# Nanobody design against a Nostocales peptidoglycan binding-like domain-containing protein

Target sequence: MITYNNAQFRSILFGLGYLAQDFAAASKGFPVSKDNSPLTTIKVIQAIKNFQADYELQVDGIVGPKTMAKAEEVIRILQYELNVVVKADLPKDHPFYGPRTVAAVKKFAAQYSAEDEAATTGVATLEIRKNLDRVAKQLI

Starting nanobody (VHH), numbered sequentially along the chain: EVQLVESGGGLVQPGRSLTLSCAASGFISSTQAVGWYRQAPGKQRELVAAIYRGTITYADSVKGRFTISRDNAKNSIYLQMNSLRPEDTALYYCAADPEYTEFQYWGQGTQVTVSS

Computed backbone of the complex, before any changes:
């Protein structure tokens, strides 16, 4: 079980599309974040609540053990499906939304959702993840 | 740079109303997240109400009693607090998420005390 630090969890929120990039000009490496500050700003709390609601967790805006475990599960499924569909070769012991995952999401979107912004951003929104899941299940 | 100054706190009886105001000294765009937090003695600071891109969020404990609003022309944020209860006693902070940084701006806080 992984315990994400704040920067790693913030990257998951950006990467899964719960936290929007309002400030694209200032952030290299988006959706990967280096910001390890507390997860307590208005936008971050709202993103956490939206994630919690989507996964039927307690919607309190606090990243507790259950929220962290669900995020890890979501990332592991995403990486597995990217490995199946676009041969991303993402390691099984590295469930982080990092640069290699970003690249894999871009590759998937370019091939299967070319008009989606994910092809340029590497953001795996719920819609992108649903499409990835559908394609992956056809190949398994 | 933005400075936030809260006002309107005070001592009120249960069931009464109070309006908090927050004046900003710098530009806050209409798309920036703004809100109110509170911190009761011995408790962690909690988000009470927020506005972000037209979406208004309230803590469950204040829904139906508190109303957040903003006046972009006056660069001000308001919290109307109705049907106040002793558990609403706290230091209330205005906050804004800046458009181009992950740093959040805070005021110094205004005390609200609800007691008989």
């Amino acid at each position: 079980m992984i315990t994400y630090n704040n920067a790693q969890f913030r990257s998951i929120l950006f990467g899964l599309g719960y936290l929007a990039q309002d400030f694209a000009a200032a952030s290299k490496g988006f959706p990967v974040s280096k910001d390890n500050s507390p997860l307590t700003t208005i936008k971050v709390i709202q993103a956490i609540k939206n994630f919690q609601a989507d996964y039927e967790l307690q919607v309190d805006g606090i990243v507790g053990p259950k929220t962290m475990a669900k995020a890890e599960e979501v990332i592991r499924i995403l990486q597995y499906e990217l490995n199946v569909v676009v041969k991303a070769d993402l390691p099984k012991d590295h469930p982080f939304y990092g640069p290699r995952t970003v690249a894999a999401v871009k590759k998937f979107a370019a091939q299967y959702s070319a008009e989606d912004e994910a092809a340029t951003t590497g953001v795996a929104t719920l819609e992108i993840r649903k499409n990835l899941d559908r394609v992956a299940k056809q190949l398994i | 740079e933005v400075q936030l100054v809260e006002s309107g706190g005070g001592l009120v009886q249960p069931g009464r109303s109070l309006t908090l105001s927050c004046a900003a000294s710098g530009f806050i765009s209409s798309t920036q997240a703004v809100g109110w937090y509170r911190q009761a003695p011995g408790k962690q600071r909690e988000l009470v109400a927020a506005i972000y891109r037209g979406t208004i969020t309230y803590a469950d404990s204040v829904k139906g009693r508190f109303t957040i609003s903003r006046d972009n022309a006056k660069n001000s944020i308001y919290l109307q607090m109705n049907s106040l209860r002793p558990e609403d006693t706290a230091l209330y902070y205005c906050a804004a998420d800046p458009e181009y940084t992950e740093f959040q701006y805070w005021g110094q806080g205004t005390q609200v005390t609800v007691s008989s």

All structures and effects on binding below are computed rather than measured, so they may be mistaken.

## CDR3 and the neighbouring CDR2 face

The first design makes the CDR3 swap p.Gln104Thr and ranks lower than the starting nanobody, which remains the current lead. Gln104 rests against target Thr41, whereas the threonine variant cannot be placed on the target with confidence. A shorter, branched side chain may not reach as well.

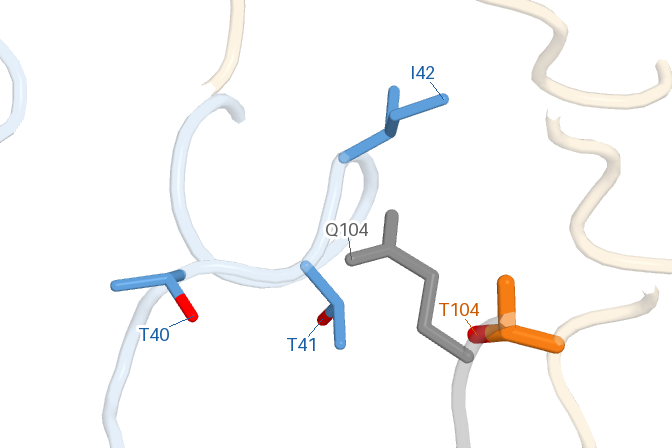
The p.Gln104Thr swap, with the old side chain in gray, the new one in orange, and target Thr40, Thr41 and Ile42 in blue. Only one of the repeated predictions is pictured each time, with dashes for its possible hydrogen bonds; the text follows the consensus of the predictions, so the two can differ.

With p.Glu99Asp, also in CDR3, the design ranks higher and becomes the current lead. Glu99 only grazes target Asp22 and Phe23. Aspartate carries the same charge on a chain one carbon shorter, and it forms a salt bridge with target Lys43. It also lies near the negative Asp22, but the attraction appears to outweigh that repulsion.

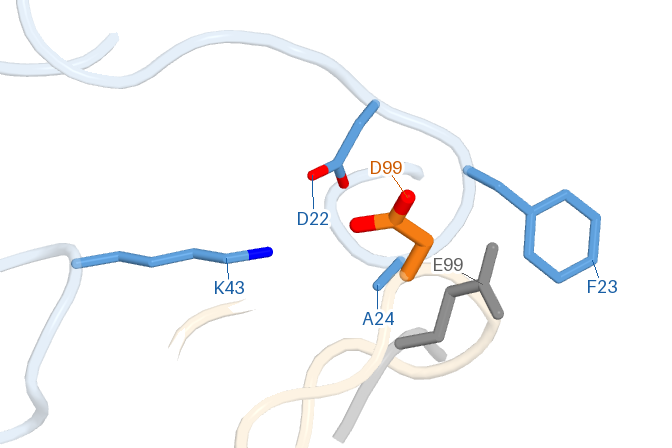
The p.Glu99Asp swap beside target Asp22, Phe23, Ala24 and Lys43.

Pairing p.Tyr58Trp in CDR2 with p.Thr101Trp in CDR3 gives a design that ranks far lower. In the current lead, Tyr58 just brushes target Lys49 and Thr101 just brushes target Phe23. The tryptophans yield no reliable model of the complex. Their large rings may not fit, though either swap could be responsible.

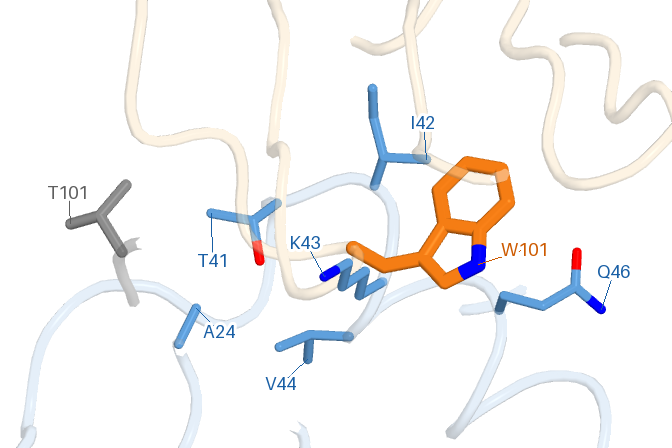
The p.Thr101Trp swap laid onto the earlier design's pose, near target Ala24, Thr41 to Val44, and Gln46.

The next design combines p.Ala50Trp in CDR2 with p.Glu102Met in CDR3, and it ranks far lower. Ala50 sits against target Ile42, while Glu102 has only a glancing contact with target Ala25. The variant's position on the target is uncertain, and the effect of added bulk at 50 cannot be separated from that of the lost charge at 102.

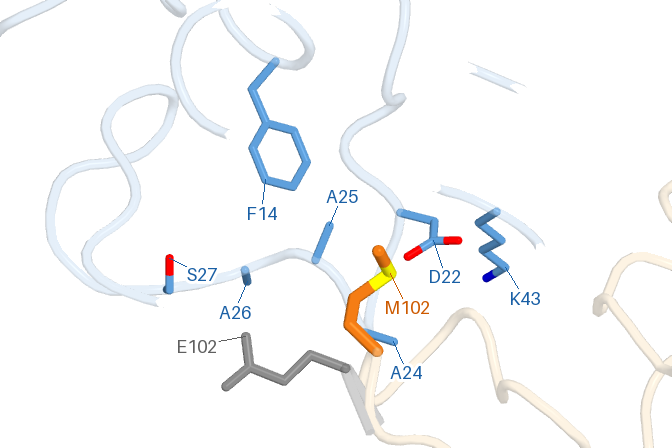
The p.Glu102Met swap overlaid on the earlier pose, with target residues including Phe14, Asp22, Ala25 and Lys43.

In CDR3, p.Gln104Val ranks far lower than the current lead. Gln104 now lies against target Thr41 and Ile42 and hydrogen bonds to the Ile42 backbone. A valine side chain cannot make that bond, and no dependable binding mode emerges. Threonine and valine are both short and branch close to the main chain, which suggests that glutamine's reach and polar tip suit this position better.

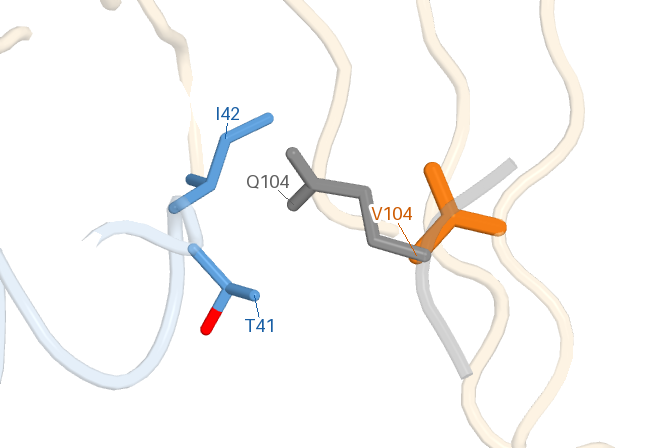
The p.Gln104Val swap next to target Thr41 and Ile42.

Reversing a CDR3 charge with p.Asp99Arg ranks far lower. Asp99 pairs with target Lys43 while sitting close to target Asp22. Arginine could in principle attract Asp22, but it is much longer and would put a positive charge near Lys43. That is a plausible cause, although the complex is too uncertain to show it.

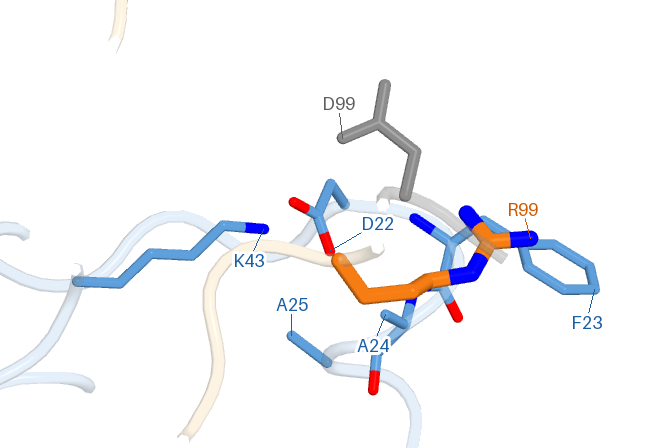
The p.Asp99Arg swap placed on the earlier pose, near target Asp22 to Ala25 and Lys43.

## Around target Thr41, Ile42 and Lys43

The CDR3 swap p.Asp97Glu ranks higher, and Glu97 joins Asp99 in the current lead. Just before the swap, Asp97 touches target Lys43 and forms a salt bridge with it. Glu97 instead lies along target Thr41, Ile42 and Lys43 and hydrogen bonds to the backbone of Ile42 and Lys43, as Asp97 does in the starting nanobody. A carboxylate is a good acceptor for backbone NH groups, and the extra carbon probably helps it reach them.

The rest of the loop adjusts too. The backbone of binder Thr101 gains a hydrogen bond to Lys43, and binder Glu102 gains a salt bridge with target Arg10 while moving near the like charge of target Asp35.

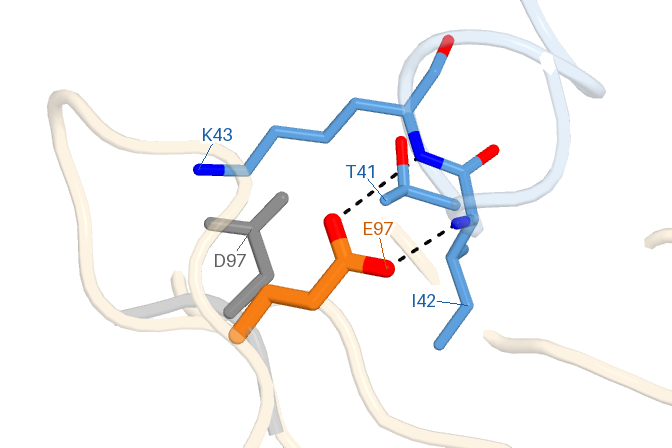
The p.Asp97Glu swap with target Thr41, Ile42 and Lys43.

A design carrying p.Gly35Asn in CDR1 and p.Pro98Arg in CDR3 ranks far lower. Binder Gly35 lightly touches target Ile42, and the Pro98 backbone hydrogen bonds to target Lys43. The variant has no trustworthy placement. Asparagine may crowd a tight spot, or losing proline may loosen the loop, but neither swap is tested alone.

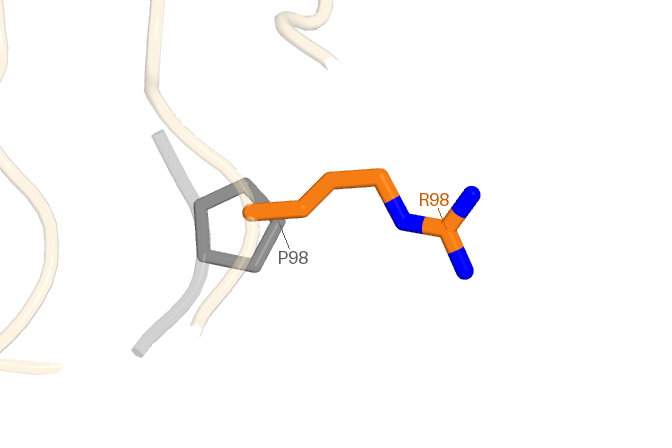
The p.Pro98Arg swap laid onto the earlier pose, with no target residue close enough to be drawn.

The CDR2 swap p.Ala50Phe ranks about the same and is not kept. Phenylalanine retains alanine's contact with target Ile42 and also reaches target Gln46. Binder Leu47 picks up a contact with Ile42, while binder Thr55 loses its own with Gln46, so gains and losses may cancel. Position 50 evidently has room for a ring in this design, which cautions against blaming the earlier Trp50 and Met102 result on bulk alone.

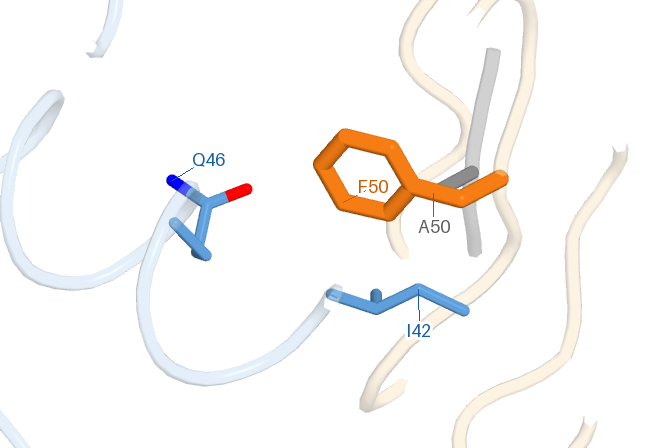
The p.Ala50Phe swap beside target Ile42 and Gln46.

With p.Glu102Ile in CDR3, the ranking is essentially unchanged and the current lead stands. Glu102 forms a salt bridge with target Arg10 and touches target Phe23 and Val44, but sits near target Asp35. Isoleucine makes no consistent contact with the target. The binder also loses the hydrogen bonds from Tyr52 to target Asp22 and from the Thr101 backbone to target Lys43, along with Tyr100's contact with Asp22. Relief from the Asp35 repulsion may compensate, but the contacts do not fully explain the tie.

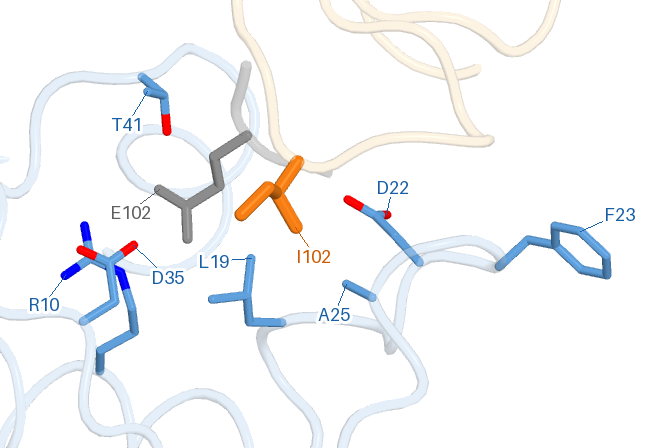
The p.Glu102Ile swap among target residues including Arg10, Phe23, Asp35 and Thr41.

## The loops facing target Asp22 and Lys43

Together, p.Ala33Asn in CDR1 and p.Tyr100Thr in CDR3 rank far lower. Ala33 nestles against target Ile42 and Lys43, and Tyr100 leans on target Asp22. With both swaps, the model finds no convincing arrangement of the two proteins. A larger, polar residue may sit poorly against Ile42, though this design cannot assign the loss to either position.

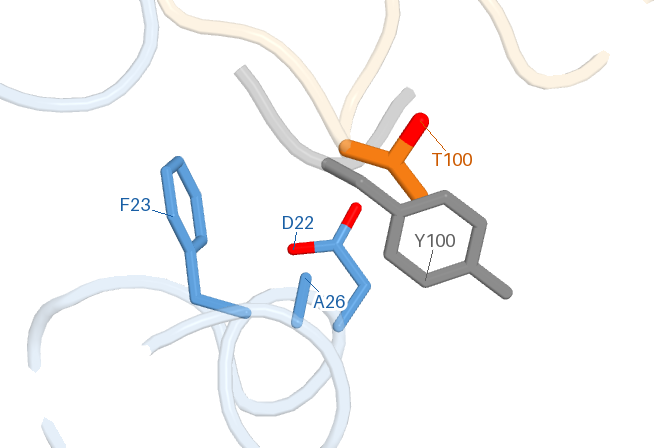
The p.Tyr100Thr swap overlaid on the earlier pose, near target Asp22, Phe23 and Ala26.

The CDR3 pair p.Tyr100Gly and p.Phe103His ranks higher, and both swaps enter the current lead. Tyrosine's contact with target Asp22 gives way to a hydrogen bond between the Gly100 backbone and that same residue. Glycine's flexibility may let the main chain turn toward the carboxylate. Position 103 has no lasting target contact as either phenylalanine or histidine, but it could influence the loop's shape, so the credit belongs to the pair.

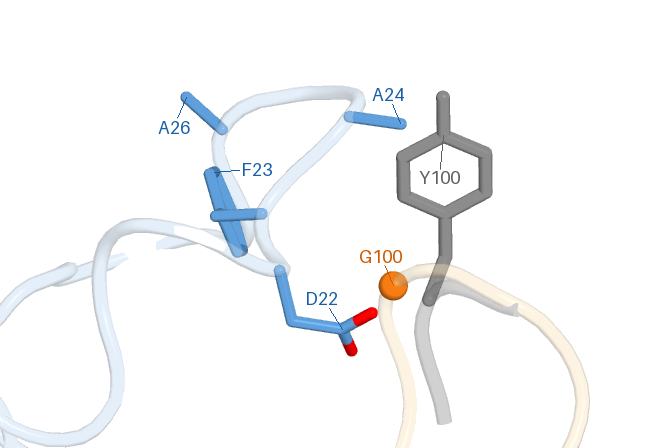
The p.Tyr100Gly swap with target Asp22, Phe23, Ala24 and Ala26.

Adding a hydroxyl in CDR1 through p.Ala33Ser ranks lower. Alanine fits against target Ile42 and Lys43, whereas serine only skims them. Binder Thr55 and Thr57 also lose touch with target Gln46 and Lys49, respectively, although binder Asp99 is no longer close to the like charge of target Asp22. A polar group probably suits Ile42 and the hydrocarbon stem of Lys43 less well than a methyl does.

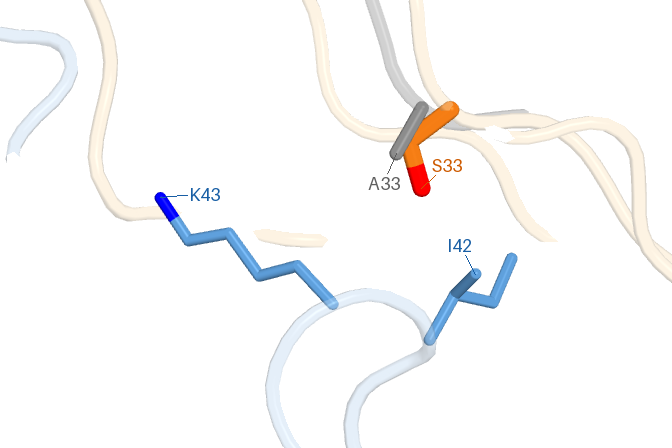
The p.Ala33Ser swap facing target Ile42 and Lys43.

At the same position, p.Ala33Pro ranks lower than the current lead. Proline keeps the contacts with target Ile42 and Lys43, but binder Thr55 parts from target Gln46, and binder Glu102 loses its hydrogen bond and packing with target Thr41. The rigid ring may shift how the nanobody sits. Being nonpolar seems insufficient here, and alanine's size and backbone geometry probably matter too.

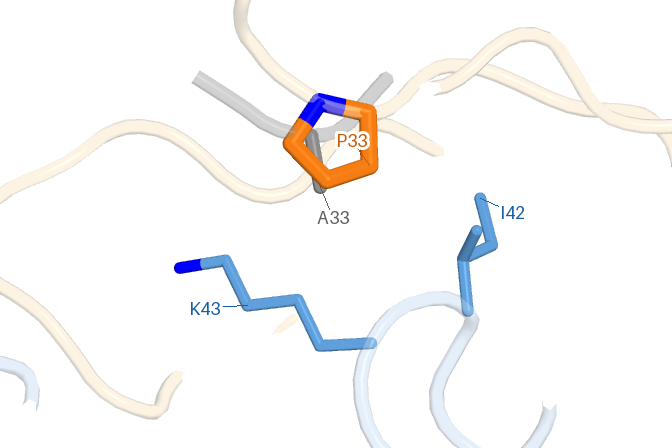
The p.Ala33Pro swap facing target Ile42 and Lys43.

The design with p.Tyr52Glu in CDR2 ranks far lower. Tyr52 hydrogen bonds to target Asp22 and lies against target Lys43 and Gln46. Glutamate keeps only the Lys43 contact, and binder Thr55 loses touch with Gln46 as well. The likely cost is trading a broad ring and a hydrogen bond donor for a negative charge that Asp22 would repel.

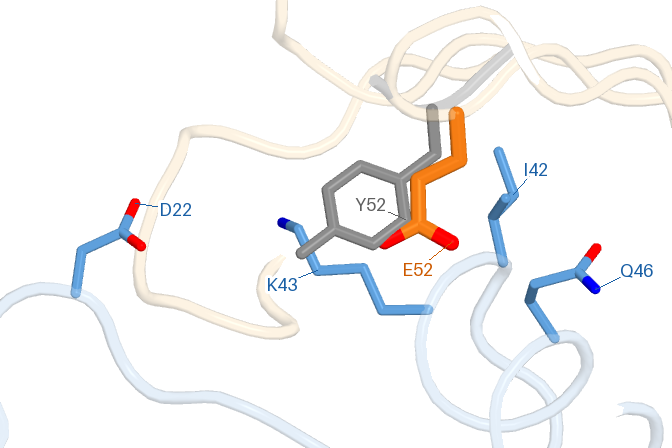
The p.Tyr52Glu swap with target Asp22, Ile42, Lys43 and Gln46.

## Along the target helix from Ile42 to Gln46

Back in CDR3, p.Glu97His ranks lower. Histidine still touches target Lys43, but lacks glutamate's contacts with target Thr41 and Ile42 and its hydrogen bonds to the target backbone. Binder Gln104 gains packing and a backbone hydrogen bond at Ile42, which may soften the loss. However, the binder also loses Pro98's backbone bond to Lys43 and the contacts of Thr55 and Thr57 with target Gln46 and Lys49.

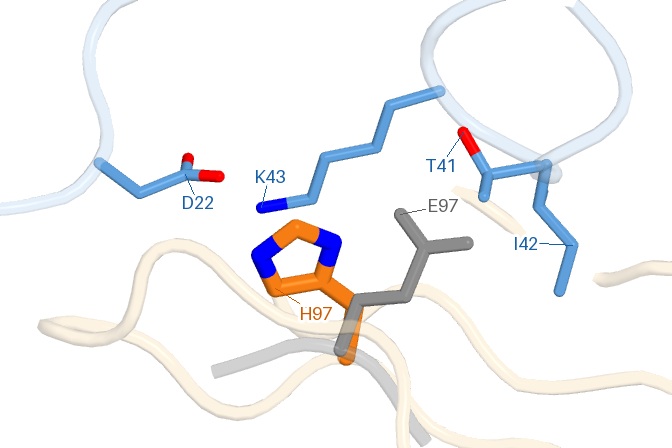
The p.Glu97His swap near target Asp22, Thr41, Ile42 and Lys43.

Another swap at that site, p.Glu97Phe, ranks far lower than the current lead. Where Glu97 hydrogen bonds to the backbone of target Ile42 and Lys43, phenylalanine offers a bulky ring with no polar atoms, and the nanobody cannot be positioned reliably. Taken with the aspartate and histidine designs, this points to a preference for a flexible acceptor of glutamate's length.

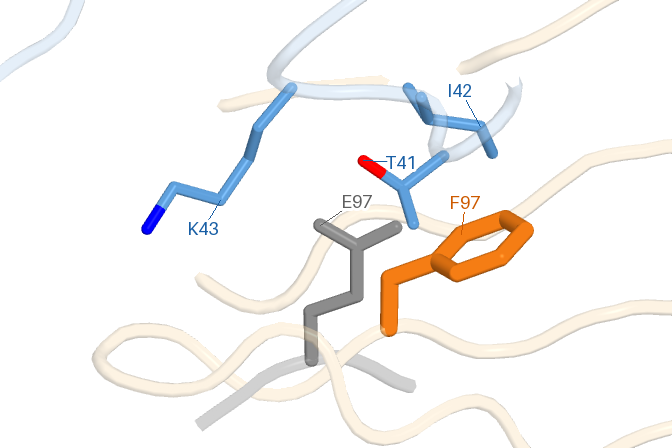
The p.Glu97Phe swap near target Thr41, Ile42 and Lys43.

The CDR2 swap p.Thr55Glu ranks about level with the current lead and is not carried forward. Threonine and glutamate both rest against target Gln46. The added charge finds no new partner, which fits the unchanged ranking.

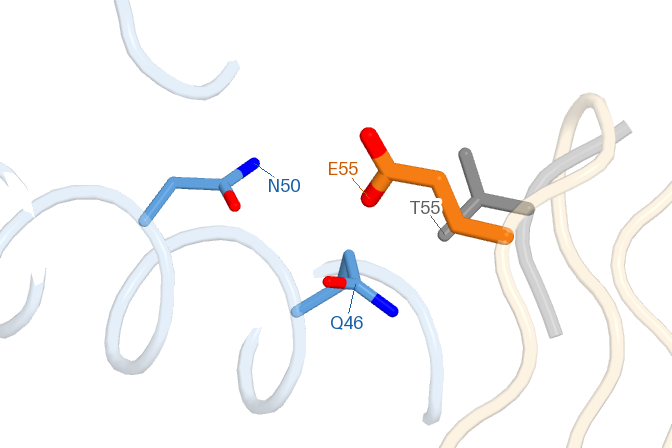
The p.Thr55Glu swap beside target Gln46 and Asn50.

## The whole interface

The best design carries p.Asp97Glu, p.Glu99Asp, p.Tyr100Gly and p.Phe103His, all in CDR3. It ranks far higher than the starting nanobody, and its interface is predicted with moderate confidence.

Final sequence: EVQLVESGGGLVQPGRSLTLSCAASGFISSTQAVGWYRQAPGKQRELVAAIYRGTITYADSVKGRFTISRDNAKNSIYLQMNSLRPEDTALYYCAAEPDGTEHQYWGQGTQVTVSS

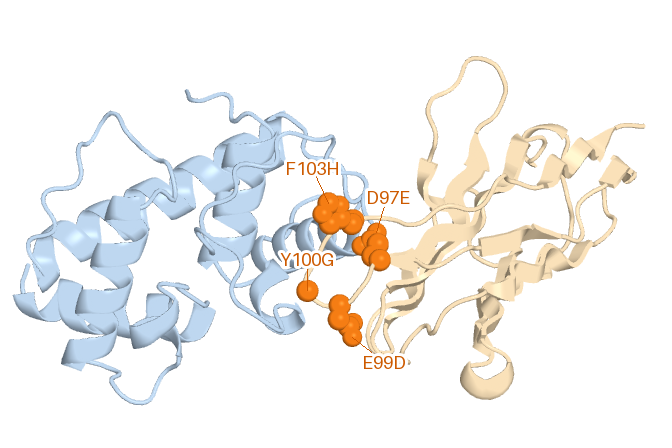
The final complex, with the target in pale blue, the binder in pale orange, and side chains that differ from the start as orange spheres.

The predictions favor a binder that surrounds target Thr41, Ile42 and Lys43, where a loop enters a helix, with hydrogen bonds to the backbone and nonpolar contact on Ile42. Binder Glu97 bonds to that backbone, as does the unchanged framework residue Tyr37, while Ala33 and Ala50 sit against Ile42. Alanine is the best residue tried at 33, and glutamine the best at 104. Framework Leu47, also never varied, covers target Ile45.

Around target Asp22, the modelled interface uses the binder's Tyr52 hydroxyl, a salt bridge from Arg53 and the backbone of Gly100, which is favored together with His103. Aspartate is preferred at binder position 99, although its salt bridge to target Lys43 is absent from the final model. Binder positions 50, 55 and 102 are more tolerant, accepting phenylalanine, glutamate and isoleucine, respectively, with no clear predicted gain.

On the binder, the predictions argue against rings at 97, arginine at 99, glutamate at 52, serine or proline at 33, and short branched side chains at 104.